Mutations in a minibinder against a Bacillota protein phosphatase

The target is a protein phosphatase from Bacillota, possibly a single domain, with the sequence: MRYGATSEVGKVRKENQDSYLVINKQDLDIIVIADGMGGHQGGNVASSLAVKEIKEYNFNYDSLNDSIKECIELVNQRIYQEGLAKEEYYGMGTTLTMGIIKDRILIIGHIGDSRAYLFRNGNLKQLTADHSYVGELLRNNLISQEEADNHPKKNLLLKALGVKEEIEADLVELELEADDLILLCSDGLTNMLSNDELAKILAEDLDLQKKTDKMALMANEQGGYDNITVLIYCNN

The starting binder is: MDKYLKELEGFFLEELFQIFFNALGKARLKKEGGKAKEASEKTIKEIKKLFKKFDKAETEEEFEEIVEEAKEVLEKQ

Folding the sequences together gives this model.
């Protein structure tokens, strides 16, 4: 496996509440981005706990889709209980975008408005649906894409891990081809850089780490209003 | 973002979307009879206007009024 990862606080925030994970665990490559939310240290606790629980989880290879759902439900329960146990963590939560790769099959488990993209043959395609207000409006033909991009509530999240006792994750499955790039990112990247700008960087003849570093740098140059986390994965 | 604002908006948005999806479901079940389908589409358009009111709302009272209006629109269907 080849990858690049960059995670930065940005120019405005005082703390980085994003977490990420990239590991090889026997026959699985596991890639994760979590964008934490909550006052005091709640957001960092939520995103860090998600990554820790996933790292330690024993996936069932015979029923990987179900195993991923069960993992996410367990992580949700752990964050939810921690938020109830300590007043300072009340209402904490995180987005979660997790990719598991076995034998060129990618399965994504997703909650929130962090994103996974496929870069294939020069084209960038979003794989996940944003669990945000404007995302739901767009999917139901209530607004146009232009209205979504400029919406005053474009950052309003509808689902997060750990906020409710029960949660249902979206699953996306695809077969990877040679030279496919998988991009995982928090909204600190996509609020600053367009899909065209991301595609141009992905197409450059650069190491994957240099691509993630360049994306974070450009997002900071555009304002750096939020934590920025970017992960690029290649199966070969 | 302020966690209290997210929770308040999230709660009322969940209800408003549920009402919208109920209206869509009723419209799909009324595949015959043009007048019944037209009434359901009118209801959906009215609920769409309530989302635009929601975009401007800033208080719990405003959120409550919008959801109650949507319930009334759905019940008249």

All structures, and all judgments of whether a mutation strengthens, weakens or preserves binding, are computed rather than measured.

The first mutant combines F51→M and D55→N in binder helix 2 and is expected to hurt binding greatly. In the starting design, the initial template, F51 rests against target Y133, L137 and L142, while D55 hydrogen-bonds to target Y133 and H151. The mutant cannot be placed reliably, perhaps because it lacks the ring, the charge or both.

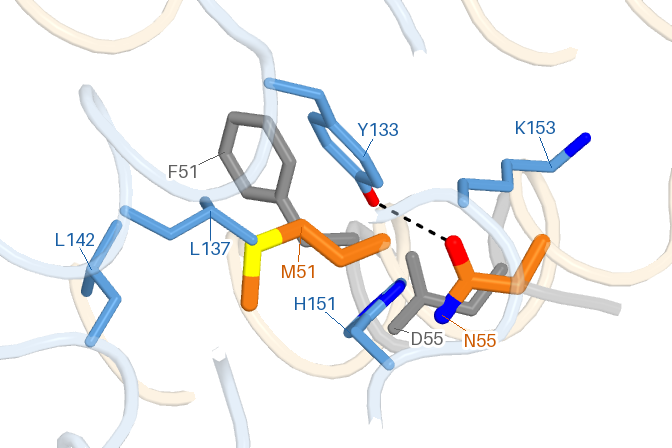
F51→M and D55→N near target Y133, L137, L142 and H151, with old side chains gray, new ones orange and target residues blue. Each close-up shows one of several predicted models, with close polar atoms joined by dashes; the text goes by what most predictions agree on, which may be fewer bonds.

L13→D, F17→R and D55→S together are expected to hurt severely. In helix 1, L13 lies against target Y133 and L158, and F17 against Y133, E136 and L137. No dependable pose emerges. Charges probably suit this largely hydrophobic surface poorly, though shortening D55 may also matter.

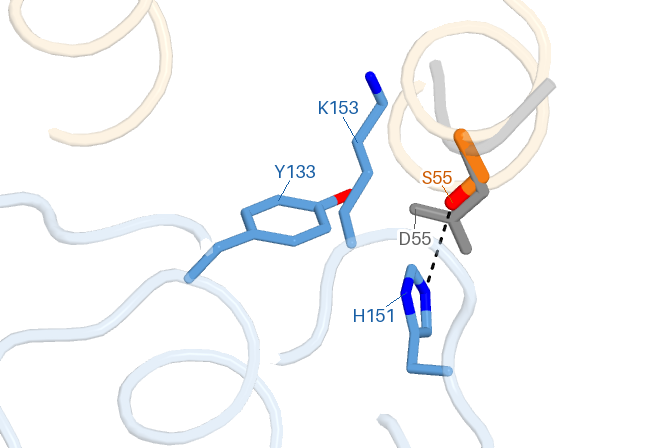
D55→S beside target Y133, H151 and K153.

Pairing L13→N with K26→M is also expected to hurt badly. K26 has no lasting target contact, so a polar amide against target Y133 and L158 is the likelier cause, although the mutant's placement is too uncertain to confirm it.

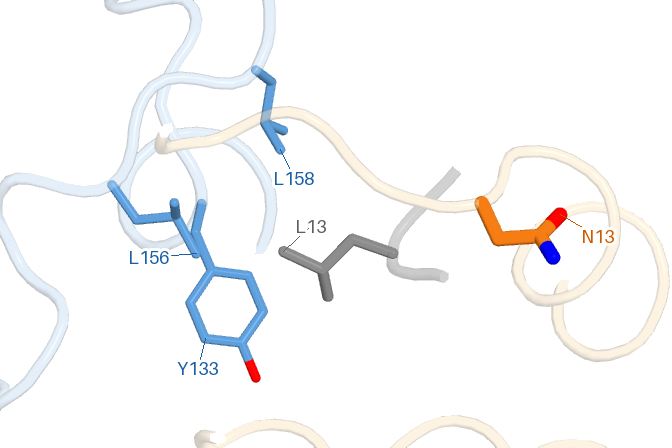
L13→N, laid onto the template's pose, with target Y133, L156 and L158.

F21→V with F54→L is expected to hurt considerably. F21 leans on target N140, whereas F54 only grazes Y133 and K153. Either ring might support the interface or the binder's fold, but no trustworthy pose is available to tell.

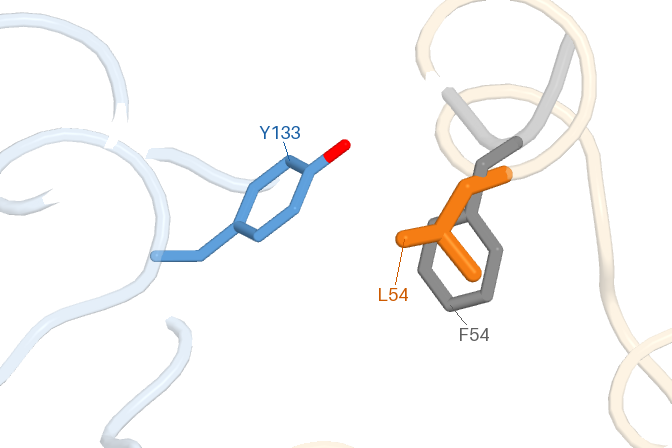
F54→L next to target Y133.

M1→S with E15→K is expected to help. Neither original residue holds a steady target contact; S1 now brushes target G38, while K15 stays clear. The binder shifts, losing the F51 backbone hydrogen bond to target Y133, and its K3 gains salt bridges to target D35 and D113 and a backbone bond to L157. This anchoring plausibly explains the gain, though neither mutation can be credited alone. The mutant becomes the template.

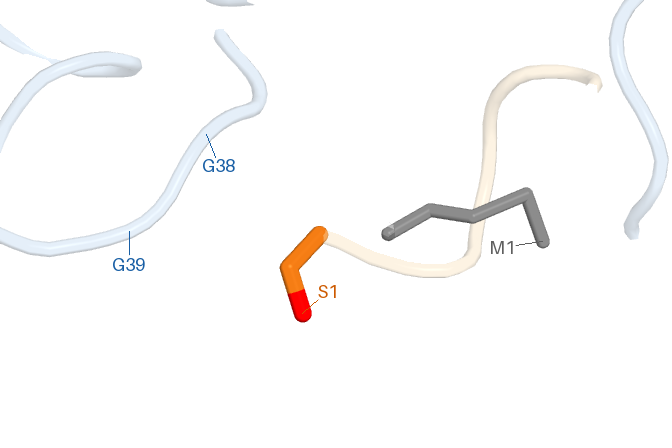
M1→S near target G38 and G39, with the old binder laid onto the new pose.

E14→I and F21→L are expected to hurt markedly. In the template, E14 forms a salt bridge with target K164, which isoleucine cannot do, and F21 meets N140. The mutant's position is unresolved, so the two effects cannot be separated.

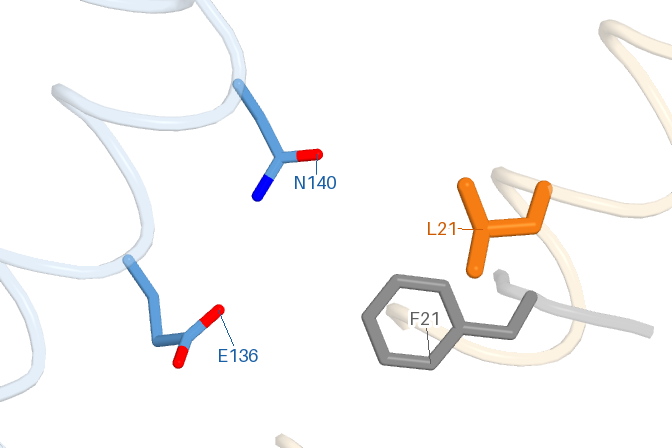
F21→L beside target E136 and N140.

K3→V with L13→W is expected to hurt. V3 makes backbone bonds to target N155 and L157 but cannot replace the lysine's salt bridges to D35, D113 and D187. W13 loses the leucine's contact with target Y133. The pose moves, bringing binder D2 near target D35 and D113, where like charges probably repel.

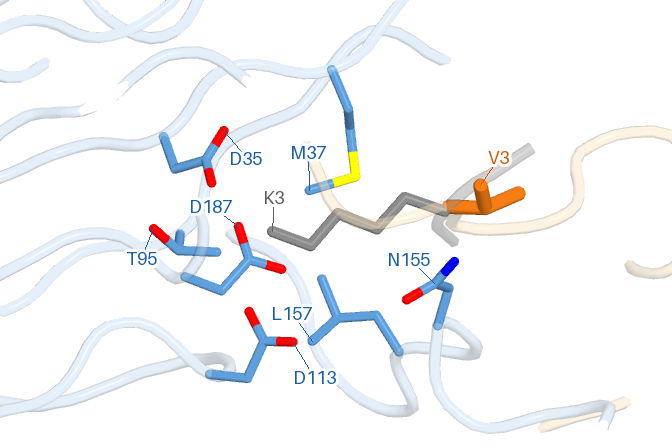
K3→V among target D35, D113, N155, L157 and D187.

G10→L with S40→A is expected to help greatly. G10 had no steady contact, whereas L10 nestles against target L156 and L158, probably burying hydrophobic surface that glycine left uncovered. Position 40 stays off the interface, though alanine may stabilize helix 2. Binder D2 also gains a salt bridge to target R13, and Y4 trades contacts with M37 and V163 for a backbone bond to N155. Both mutations enter the template.

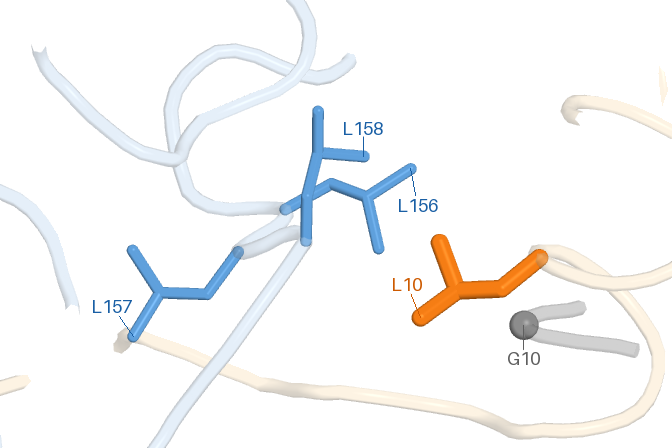
G10→L with target L156, L157 and L158.

The combination of S1→Y, F20→H and F63→Q is expected to hurt substantially. S1 sits lightly against target residues including Q17 and G36, F20 covers N140 and L142, and F63 in helix 3 skims K153. No reliable complex results; crowding at the N-terminus or lost hydrophobic packing could be responsible.

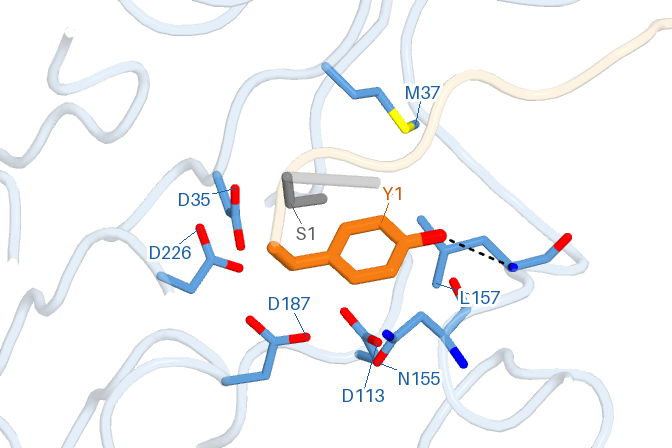
S1→Y near target D35, M37, D113 and D226.

S1→M with L10→S is expected to hurt heavily. Neither new residue holds on to the target, so the packing against L156 and L158 at position 10 disappears. The binder shifts, and the salt bridges from D2 to target R13 and from K3 to target D35 break.

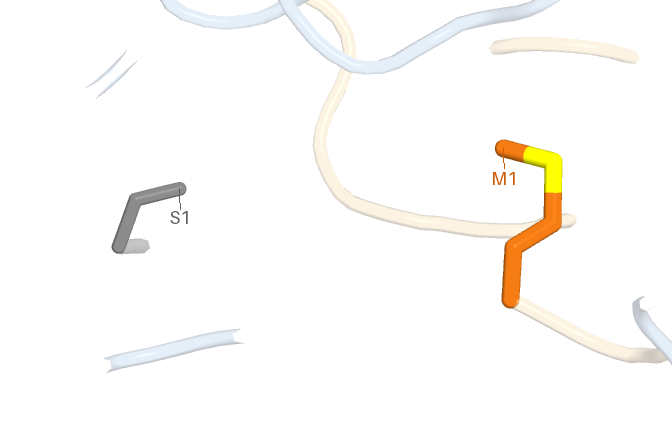
S1→M, with the old binder laid onto the new pose and no target residue close enough to draw.

N22→S, R28→K and T43→A are together expected to help. None of these helical positions touches the target steadily before or after, so contacts do not explain the gain. All three are carried into the template.

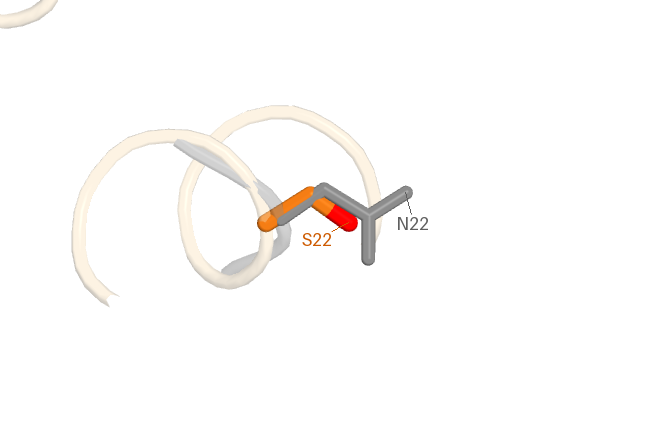
N22→S, with no target residue close enough to draw.

K3→M with L13→Y is expected to hurt sharply. Methionine has no charge to offer target D35, D113 and D187, and tyrosine may be too bulky where L13 meets target Y133. Both explanations are tentative, as the mutant finds no convincing pose.

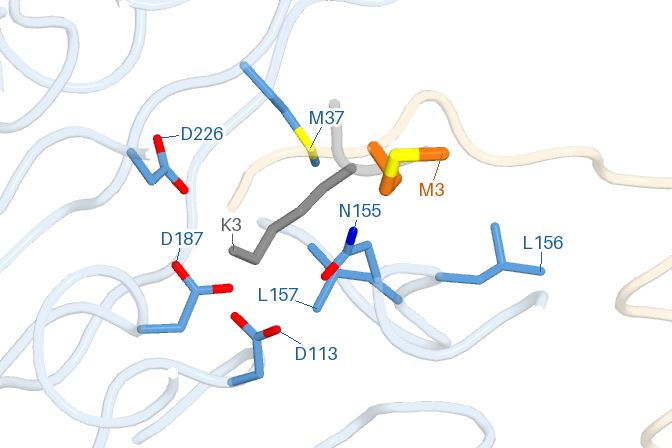
K3→M near target M37, D113, D187 and D226.

S1→W with K3→R is expected to hurt a great deal. The template's S1 backbone hydrogen-bonds to target Q17 and G36; W1 lies against G38 instead. R3 keeps the positive charge yet makes no stable contact, and binder D2 and Y4 lose their bonds to target R13 and N155. Either larger side chain may dislodge the N-terminal loop.

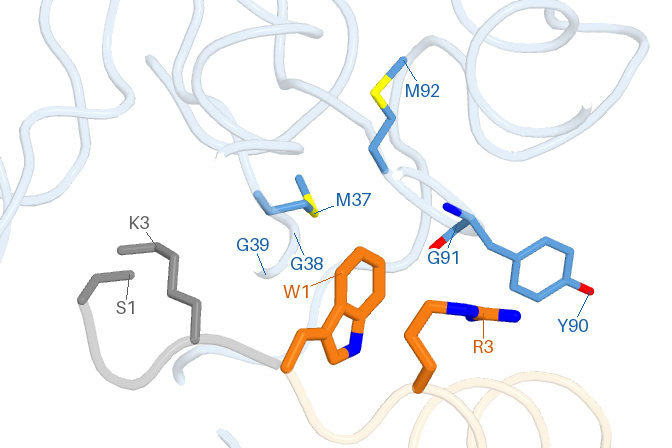
S1→W and K3→R near target M37, G38, G39 and Y90, with the old binder laid onto the new pose.

F20→V with F51→M is expected to hurt strongly. V20 still reaches target N140 and L142, and M51 retains L137 and L142 but loses Y133. The pose changes, breaking the bonds from binder S1 to target Q17 and from D2 to R13. The rings may therefore help orient the whole binder.

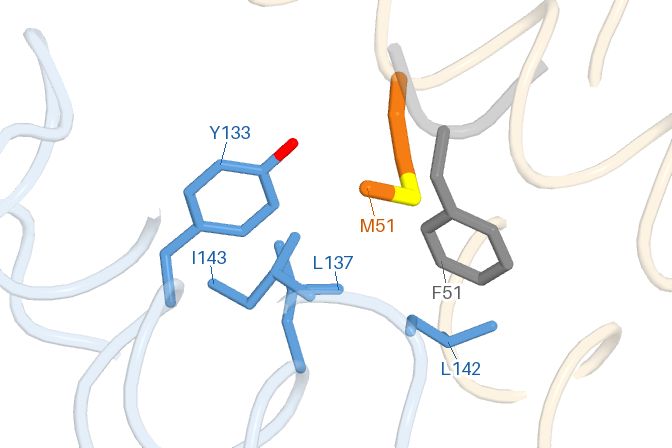
F51→M with target Y133, L137, L142 and I143.

Repeated on the current template, S1→M with L10→S is again expected to hurt greatly. M1 swaps the backbone bonds to target Q17 and G36 for contact with M37. S10 only brushes target L158, and binder K3 stops packing against M37, D113 and L157. New contacts from Y4 apparently fail to compensate.

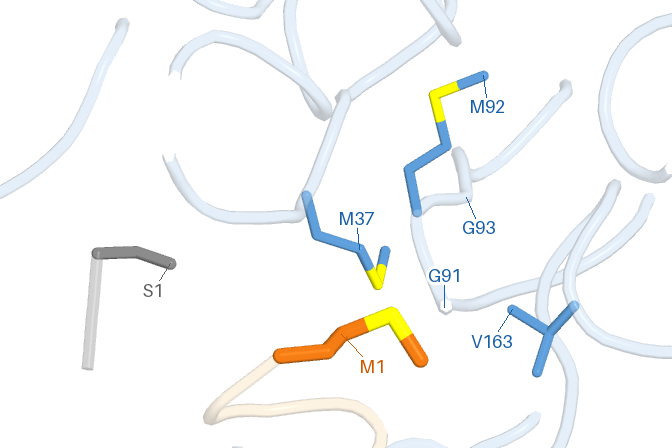
S1→M near target M37, G91, M92 and V163, with the old binder laid onto the new pose.

K3→N with A57→I is expected to hurt severely. N3, shorter and neutral, loses the lysine's salt bridges and packing, while binder S1 and Y4 lose bonds to target Q17 and N155. A57 had a backbone hydrogen bond to target K153, which I57 merely grazes. Losses at either site could contribute.

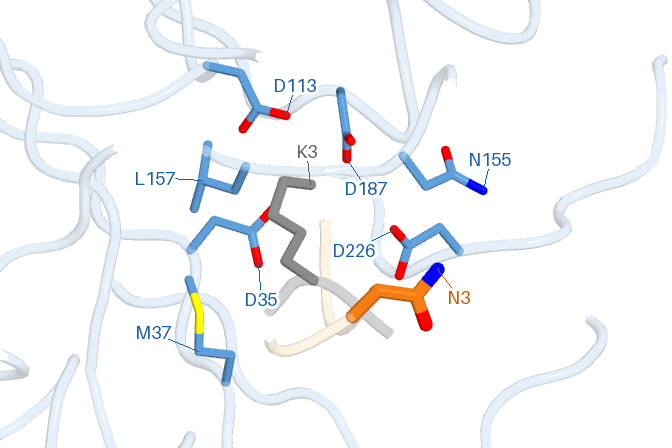
K3→N near target D35, D113, D187 and D226.

The best design carries M1→S, G10→L, E15→K, N22→S, R28→K, S40→A and T43→A. It is predicted to bind far better than the start, with a confidently modelled interface, and its sequence is: SDKYLKELELFFLEKLFQIFFSALGKAKLKKEGGKAKEAAEKAIKEIKKLFKKFDKAETEEEFEEIVEEAKEVLEKQ

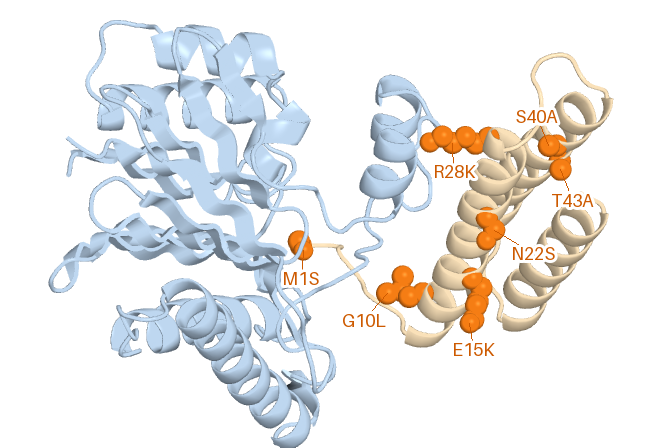
The final complex, with the target pale blue, the binder pale orange and side chains that differ from the start as orange spheres.

The predictions favor an N-terminal loop with a small serine at position 1, D2 facing target R13, Y4 bonded along target N155 and L157, and K3 engaging the acidic cluster of D35, D113 and D187. In helix 1 they favor L10 against target L156 and L158, L13 and F17 against Y133, and F20 and F21 around N140. In helix 2 they favor the ring of F51 on target Y133, L137 and L142, and D55 bonded to Y133 and H151. Binder E9 and K52 add salt bridges to target K153 and E147, though neither position was varied.

Changes to avoid are large residues at position 1, replacing K3 even with arginine, serine at 10, polar or bulky aromatic residues at 13, and loss of the interface phenylalanines. Because every mutant carries several mutations, these preferences are inferences rather than isolated effects.